Target, an SMI1/KNR4 family protein from Pseudomonadota: MIERDELMKRFQINNPARSSEVDDVSSKIFIPNDYLSFLRVSNGLSSLGRISLLEVEDLFERNVDYEVGEYLPGYLMIGDDGGGVAILMDKHGLIFENDMGTMMQETMVKSAESLEQLLIDFNGLTVSER

Starting design, an 84-residue minibinder: MTLLEKKGGKVKFLPAGSNGSMILARAILPAAELTEEDIEIILKEVEVEVKKFMEKNKKYGSYDLNAVQVGNFVAFYAYIYEKQ

The two are predicted to dock like this:
């Protein structure tokens, strides 16, 4: 699992998400186990010039706004790189990237085997930056 | 009523990046309902909406503008960036 101390070296992190809010959002939208585990370590995160990951409070609205459930069933949008690349996770915890303008299956690209690989091994860099 | 609206579409303005450092303006329509002329007209309609947004939100200073067919859809979008 992702160590809080390792995240703090690389990113601006938050307090863990509150259990009541995780439960509330989980009743509205499916959250993969690996993202739930991350939320217990940090309620989202941010970085300069790299990715930002969504706080639990923003998950439902952001996924509705980007129409992820309609066009990318089986994926949850968990953040973006601030430069037009969305970051998504499937039910198995695999990490994908997509063009935020399209957000269609045809433009989906596999990014990492896990959130830990993305954040720690790849230092939060997108495919094009590695 | 714009052509985008007649086709059942709407420009959404969606946050991205840290503290709204980028905004995505986006509309999606089925490709089968659009001619090349429709796409040109709708893209201009999206640009008008982007400019209106930027008039109201002066921290943004630039945008790109795109229309891309992907699968059975056309995505009309602009990435709107903060001023330096």
């Amino acid at each position: 699992m992702i160590e809080r101390d390792e995240l703090m070296k690389r990113f601006q992190i938050n307090n863990p998400a509150r259990s009541s809010e995780v439960d509330d959002v989980s009743s509205k939208i499916f959250i993969p186990n690996d993202y739930l585990s991350f939320l217990r370590v940090s309620n989202g995160l941010s970085s300069l010039g790299r990715i930002s990951l969504l706080e639990v409070e923003d998950l439902f609205e952001r996924n509705v706004d980007y129409e992820v459930g309609e066009y990318l069933p089986g994926y949850l949008m968990i953040g973006d790189d601030g430069g037009g690349v969305a970051i998504l996770m499937d039910k198995h915890g695999l990490i994908f990237e997509n063009d935020m303008g399209t957000m269609m299956q045809e433009t989906m690209v596999k990014s990492a085997e896990s959130l830990e690989q993305l954040l720690i091994d790849f230092n939060g860099l997108t495919v094009s930056e590695r | 009523m714009t052509l985008l609206e007649k086709k059942g579409g709407k420009v959404k303005f969606l946050p991205a990046g840290s503290n709204g450092s980028m905004i995505l303006a986006r509309a999606i329509l089925p490709a089968a309902e659009l001619t090349e002329e429709d796409i040109e007209i709708i893209l201009k309609e999206v640009e008008v909406e982007v400019k209106k947004f930027m008039e109201k939100n002066k921290k943004y200073g630039s945008y790109d503008l795109n229309a891309v067919q992907v699968g059975n859809f056309v995505a009309f979008y602009a990435y709107i960036y903060e001023k330096q």

The site on the target combined a helical stretch carrying Arg62, Asp65 and Tyr66, a glycine loop from Gly82 to Gly84, and a loop from Met100 to Thr107. It offered exposed backbone, several acidic side chains and some nonpolar surface. The binder met it mainly with side chains from its strands, plus the loop after strand 1. All structures and binding outcomes described here were computed rather than measured.

## Variant 1: Leu24→Trp

There was reason to expect that Leu24→Trp weakened binding. In binder strand 2, leucine had rested against target Tyr66, Met100 and Gly101. Tryptophan traded Tyr66 for Gly84, and binder Tyr79 lost its hydrogen bonds to the backbone of target Gly84 and Gly101. The large ring probably crowded its neighbour, and leucine was kept.

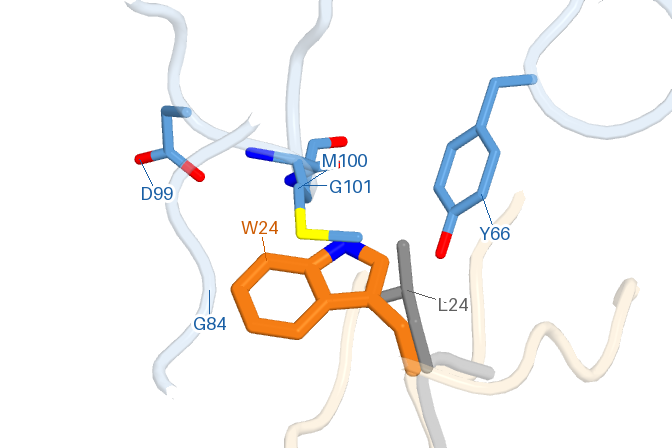
Leu24→Trp, with the old side chain gray, the new one orange, and target Tyr66, Gly84, Asp99, Met100 and Gly101 blue. Dashes in these pictures mark polar contacts in a single prediction; a bond that most other predictions lack is treated as absent in the text.

## Variant 2: Leu14→Trp and Arg26→Tyr

What Leu14→Trp and Arg26→Tyr produced was far weaker predicted binding. Binder Leu14, in strand 1, had lain against target Asp65 and Tyr66. Binder Arg26, in strand 2, had formed a salt bridge with target Glu67 and hydrogen bonds to the backbone of Gly101 and Thr102. The variant could not be placed reliably on the target, so its contacts were unknown. Both replacements were dropped.

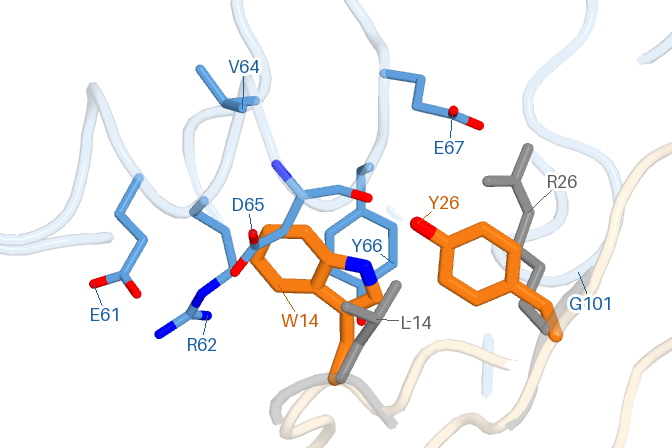
Leu14→Trp and Arg26→Tyr laid onto the earlier design's pose, near target Asp65, Tyr66, Glu67 and Gly101.

## Variant 3: Val70→Lys

Predicted affinity for the Val70→Lys variant went down. This strand 4 position still touched target Thr102 and Met104, but exchanged Glu106 for Thr107, and binder Ala75 lost contact with target Thr102. Lysine formed no salt bridge, so its charge may have gone uncompensated despite new contacts elsewhere. Valine stayed.

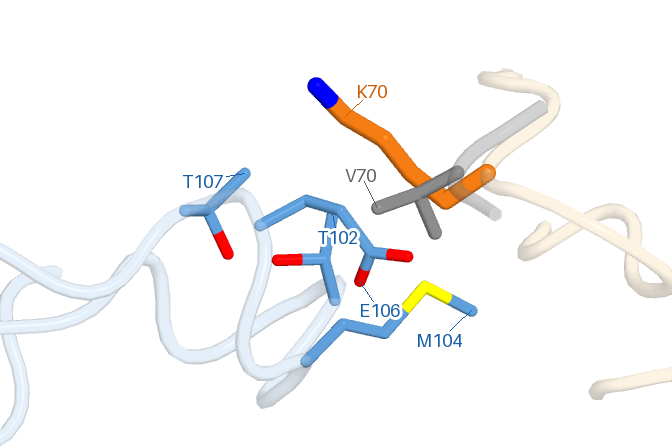
Val70→Lys beside target Thr102, Met104, Glu106 and Thr107.

## Variant 4: Phe73→Glu

Computed binding for Phe73→Glu was about unaltered. Phenylalanine in strand 5 had touched target Tyr71 and Met104, whereas glutamate reached only Met104. That suggested the aromatic contact contributed little, but the replacement was not adopted.

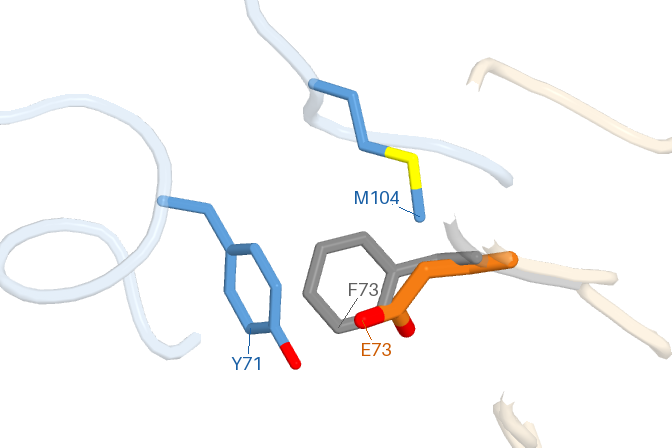
Phe73→Glu beside target Tyr71 and Met104.

## Variant 5: Pro15→Val and Ala75→Arg

With Pro15→Val and Ala75→Arg, the modelled interface was likely on a par with the best design so far. Valine in strand 1 kept the backbone hydrogen bond to target Tyr66 but lost proline's contact with Arg62. Arginine in strand 5 reached target Met104 and bonded to the backbone of Thr102, while binder Arg26 switched its backbone partners from target Gly101 and Thr102 to Met100. Gains and losses may have cancelled, and neither replacement was kept.

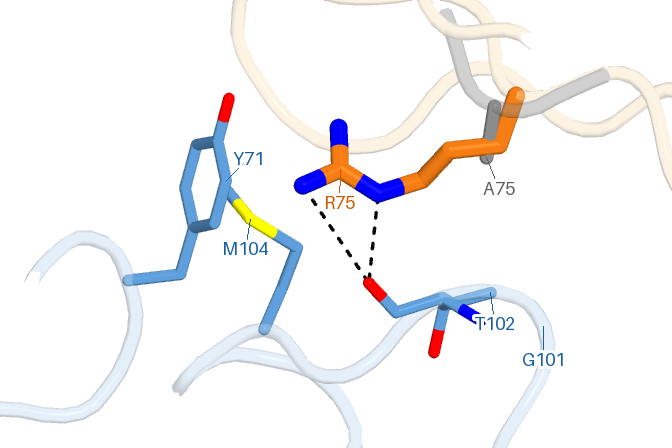
Ala75→Arg with target Tyr71, Gly101, Thr102 and Met104.

## Variant 6: Arg26→Leu and Ala75→Asn

Arg26→Leu with Ala75→Asn was expected to weaken binding. Leucine still touched target Gly101 but could supply neither arginine's salt bridge nor its hydrogen bonds. Asparagine bonded to the backbone of target Gly101, and binder Tyr77 to target Asp99, apparently without making up the loss. The pair was discarded.

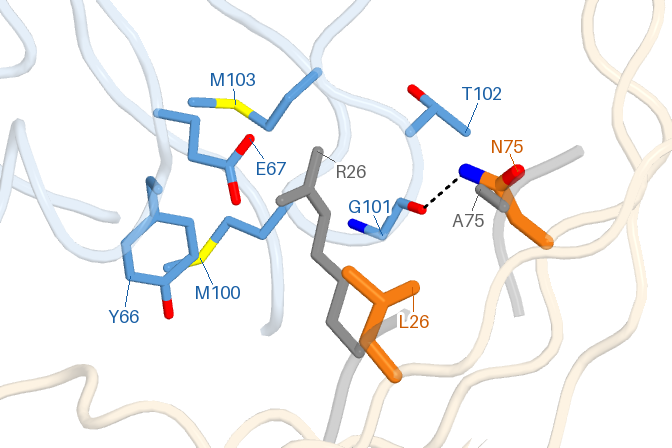
Arg26→Leu and Ala75→Asn near target Glu67, Gly101 and Thr102.

## Variant 7: Gly20→Gln

Gly20→Gln produced tighter predicted binding and gave a new best design so far. Neither residue at this binder loop position made steady contact with the target, so the contacts did not explain the gain. One possibility was that replacing the flexible glycine steadied the loop.

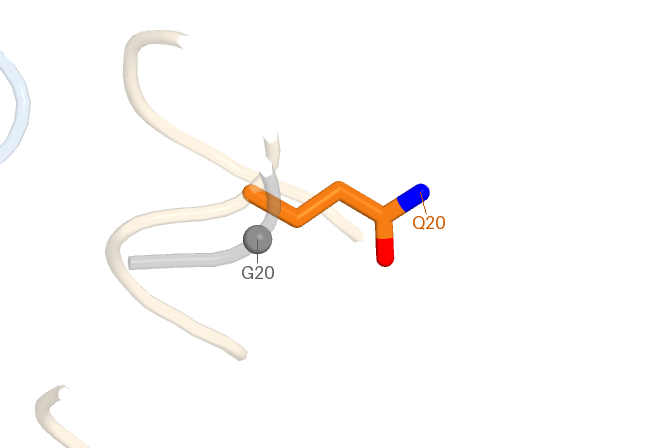
Gly20→Gln, with no target residue close enough to be drawn.

## Variant 8: Ala16→Ile

Predicted affinity stayed about the same when Ala16→Ile was added to the Gln20 design. Alanine in this loop had only grazed target Tyr66, Asp80 and Met100, while isoleucine settled against Gly82 and Met100. However, binder Pro15 lost its contacts with target Arg62 and Tyr66, and binder Met22 lost target Met100. It looked like an even trade, and alanine remained.

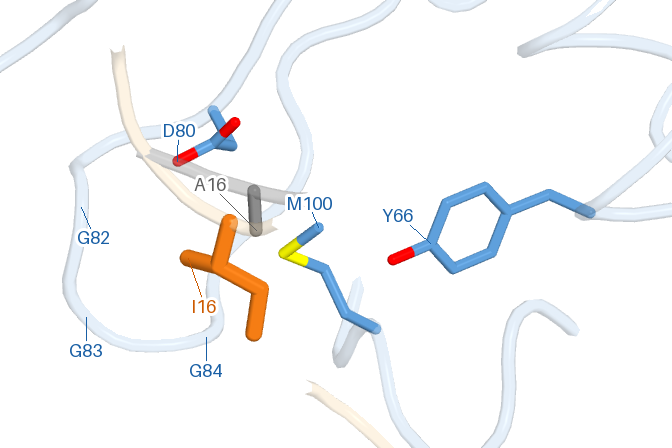
Ala16→Ile among target Tyr66, Asp80, Gly82 and Met100.

## Variant 9: Ser18→Asp and Met22→Gln

The computed result for Ser18→Asp with Met22→Gln was essentially unchanged binding. Binder loop position 18 only brushed the target near Ser46 and Ser52 either way. In strand 2, glutamine exchanged methionine's packing against target Gly83 and Gly84 for a hydrogen bond to the backbone of Gly82, perhaps of similar worth. Neither was carried forward.

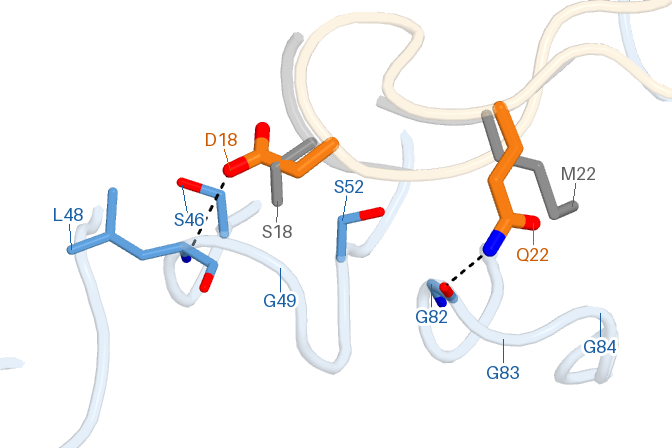
Ser18→Asp and Met22→Gln near target Ser46, Leu48, Ser52 and Gly82 to Gly84.

## Variant 10: Ala16→Glu

The modelled interface for Ala16→Glu was likely worse than that of the best design so far. Glutamate gained packing and hydrogen bonds to the backbone of target Gly82, Gly83 and Gly84, but brought its negative charge close to target Asp80 and Asp81. Binder Met22 also lost target Gly83 and Met100. Repulsion plausibly outweighed the added bonds, and the replacement was dropped.

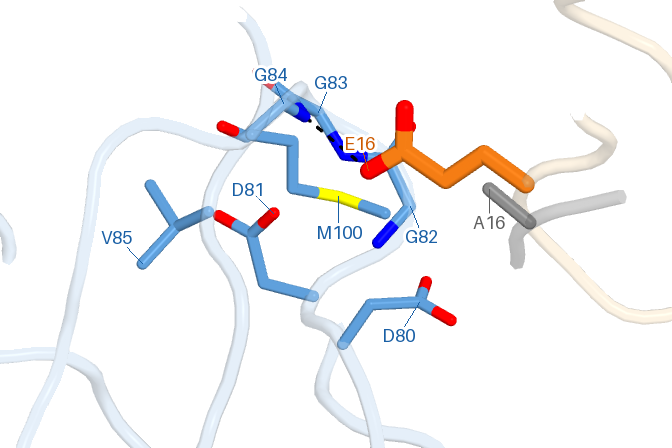
Ala16→Glu beside target Asp80, Asp81, Gly82 to Gly84 and Met100.

## Variant 11: Leu14→Arg and Ala16→Leu

There was reason to expect much weaker binding from Leu14→Arg with Ala16→Leu. Arginine kept the contacts with target Asp65 and Tyr66 and bonded to the Asp65 backbone, while leucine reached target Met100. Meanwhile, binder Lys12, Pro15 and Met22 lost contacts with target Asp65, Arg62 and Met100, respectively. These exchanges did not readily explain so large a drop. Neither replacement was retained.

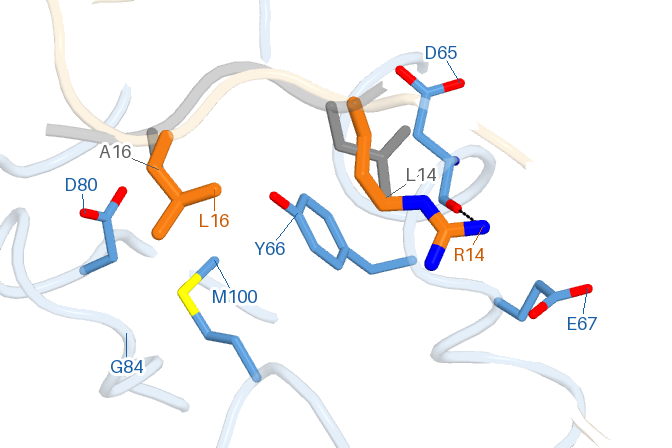
Leu14→Arg and Ala16→Leu with target Asp65, Tyr66, Asp80 and Met100.

## Variant 12: Arg26→Tyr and Tyr79→Phe

What Arg26→Tyr and Tyr79→Phe produced was a steep fall in predicted binding. Binder Tyr79, in strand 5, had hydrogen-bonded to target Asp99 and the backbone of Gly84 and Gly101. The pair removed its hydroxyl along with arginine's charged group, which may have stripped too much polar anchoring. No dependable bound arrangement emerged to check this against, and the pair was dropped.

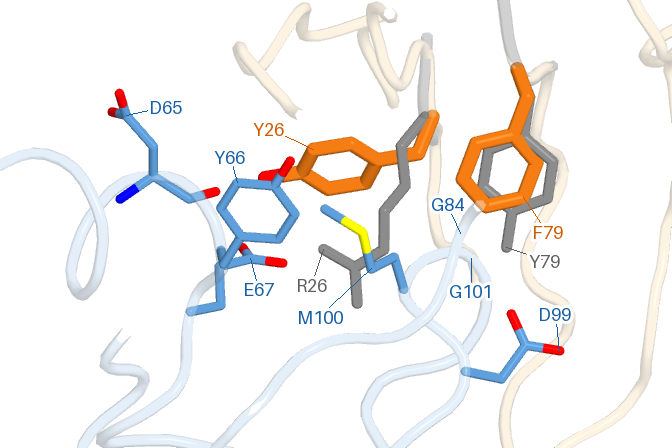
Arg26→Tyr and Tyr79→Phe laid onto the earlier design's pose, near target Glu67, Gly84, Asp99 and Gly101.

## Variant 13: Leu14→Ile and Val70→Leu

Predicted affinity went down with Leu14→Ile and Val70→Leu. Isoleucine kept target Asp65 and Tyr66, though binder Pro15 rearranged its contacts. Leucine at binder position 70 traded target Glu106 for Thr107, just as lysine had. That hinted at a preference for a short side chain there, although the two replacements were not separated. Both were discarded.

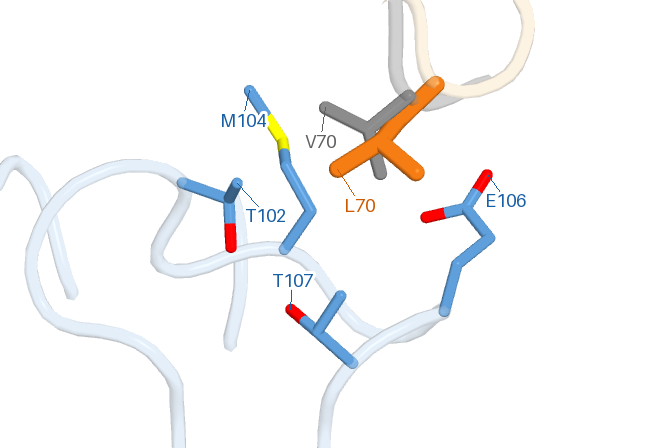
Val70→Leu beside target Thr102, Met104, Glu106 and Thr107.

## Variant 14: Phe73→Met

Binding computed for Phe73→Met was about the same as before. Like glutamate, methionine held on to target Met104 and let go of Tyr71, again suggesting a tolerant position. Phenylalanine stayed.

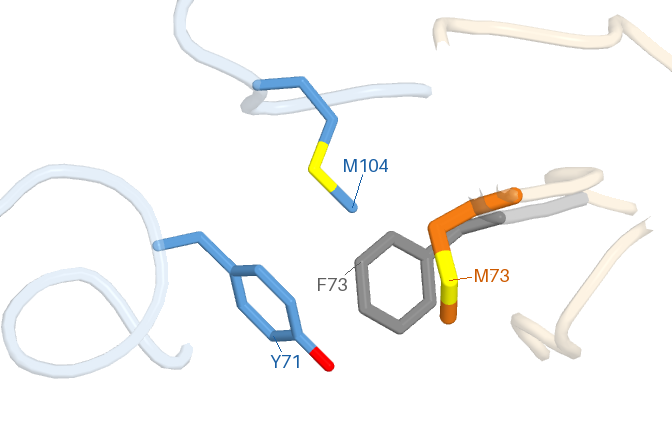
Phe73→Met beside target Tyr71 and Met104.

## Variant 15: Gly71→Arg and Tyr77→Thr

With Gly71→Arg and Tyr77→Thr, the modelled interface likely fell short of the best design so far. The new binder loop arginine formed a salt bridge with target Glu106, and threonine in strand 5 still touched target Gly101. But binder Arg26 swapped its bonds to target Gly101 and Thr102 for Met100, and binder Ile28 lost target Met104. Removing the ring may have loosened this region. The pair was not kept.

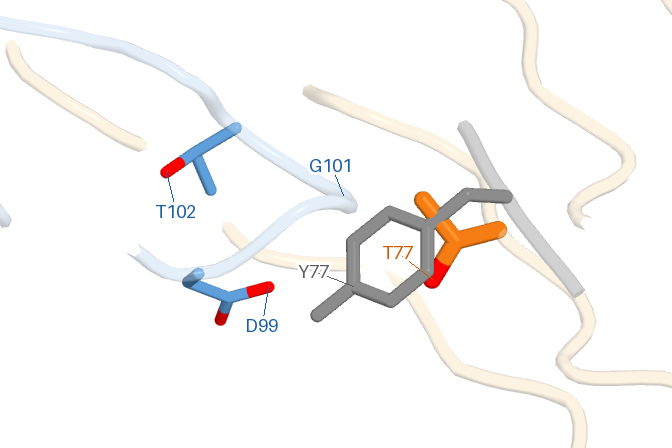
Tyr77→Thr near target Asp99, Gly101 and Thr102.

## Variant 16: Ala16→Val and Phe73→Tyr

Ala16→Val with Phe73→Tyr was expected to strengthen binding, and both entered the best design so far. Valine nestled against target Gly82 and Met100, and tyrosine preserved the contacts with target Tyr71 and Met104. Binder Arg26 gained target Tyr66 and a bond to the Met100 backbone, while binder Pro15 and Met22 lost contacts. Isoleucine at position 16 had caused similar shifts without benefit, so the contacts did not settle which replacement helped.

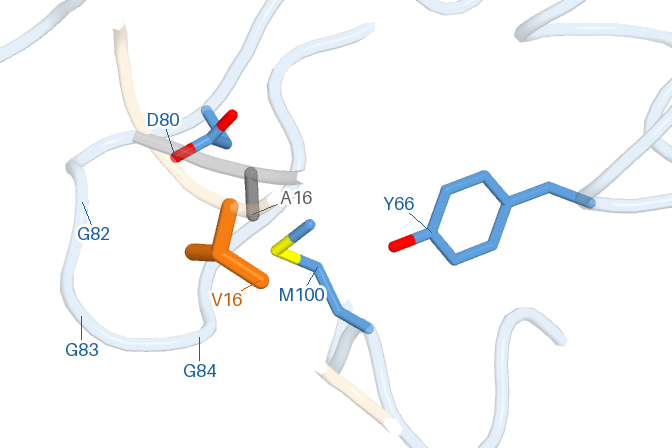
Ala16→Val among target Tyr66, Asp80, Gly82 and Met100.

## Variant 17: Met22→Ile and Ala27→Val

Met22→Ile and Ala27→Val produced tighter predicted binding, and both were carried forward. Methionine had lain against target Gly83, whereas isoleucine only skimmed Gly82, and binder position 27 had no steady target contact before or after. Elsewhere, binder Pro15, Val16 and Arg26 gained target Arg62, Gly83 and Met103, respectively. Beta-branched residues favor strands, so the pair may have helped indirectly by firming up strand 2.

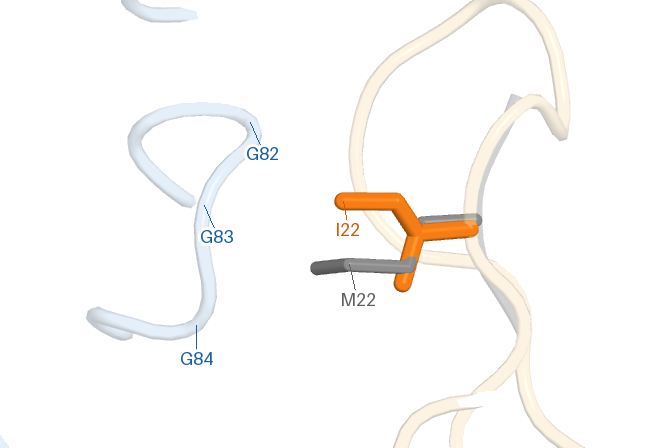
Met22→Ile beside target Gly82, Gly83 and Gly84.

## Variant 18: Tyr77→Asp

Predicted affinity for the Tyr77→Asp variant fell. Aspartate still touched target Gly101. Binder Arg26 regained a salt bridge to target Glu67 but lost Met103, and binder Pro15 lost target Arg62. Loss of the ring could account for both this result and the threonine variant, with possible repulsion from target Asp99 added here. Tyrosine was retained.

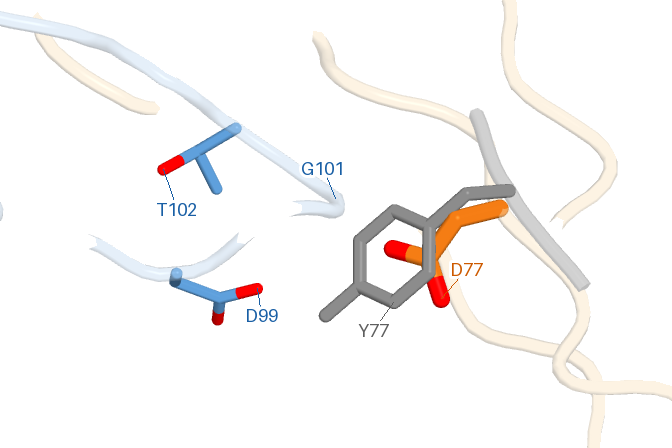
Tyr77→Asp near target Asp99, Gly101 and Thr102.

## Variant 19: Tyr79→Lys

For Tyr79→Lys, computed binding was about unaltered. Tyrosine had leaned on target Gly84 and bonded to its backbone, while lysine bonded to the backbone of Gly83. Another hydrogen-bond donor apparently served the glycine loop about as well, but it was not adopted.

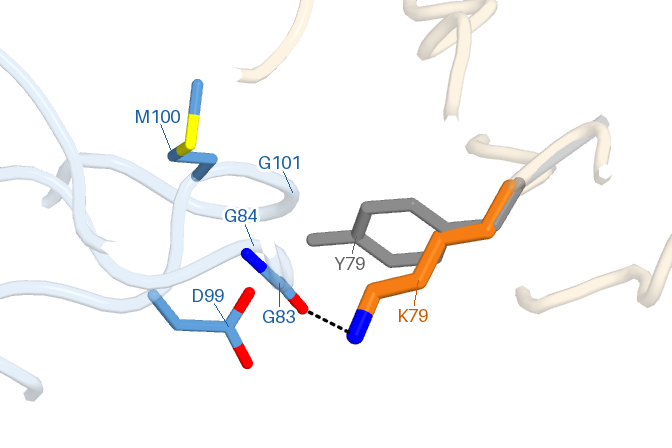
Tyr79→Lys with target Gly83, Gly84 and Asp99 to Gly101.

## The final design

The overall best was variant 17, carrying Ala16→Val, Gly20→Gln, Met22→Ile, Ala27→Val and Phe73→Tyr. Its predicted binding was far better than that of the starting design, and its interface was modelled with confidence.

Final sequence: MTLLEKKGGKVKFLPVGSNQSIILARVILPAAELTEEDIEIILKEVEVEVKKFMEKNKKYGSYDLNAVQVGNYVAFYAYIYEKQ

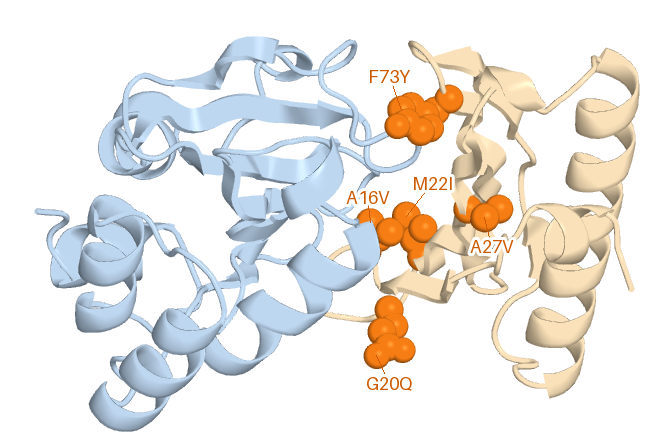
The whole final complex, with the target pale blue, the binder pale orange and side chains that differ from the start as orange spheres.

## What this target wanted from a binder

The predictions favored arginine at binder position 26, where it finally bonded to the backbone of target Met100, Gly101 and Thr102. Every variant that removed it fared worse, though each carried a second replacement. Around it, they favored modest nonpolar binder side chains: Leu14 and Leu24 on target Tyr66, Val16 against the target's glycine loop and Met100, and Val70 on target Thr102 and Met104.

In binder strand 5, the predictions supported tyrosine at 77 and accepted either tyrosine or lysine as a donor at 79. Position 73 tolerated varied side chains, all of which reached target Met104. Gains also came with binder Gln20 and the Ile22/Val27 pair, which had little or no target contact, so residues supporting the interface deserved attention too.

The choices to avoid, going by the predictions, were tryptophan at binder position 24, acidic residues at 16 or 77, and probably longer side chains at 70 or departures from leucine at 14. An added hydrogen bond or salt bridge was no guarantee of better predicted binding, especially when existing contacts were lost along the way.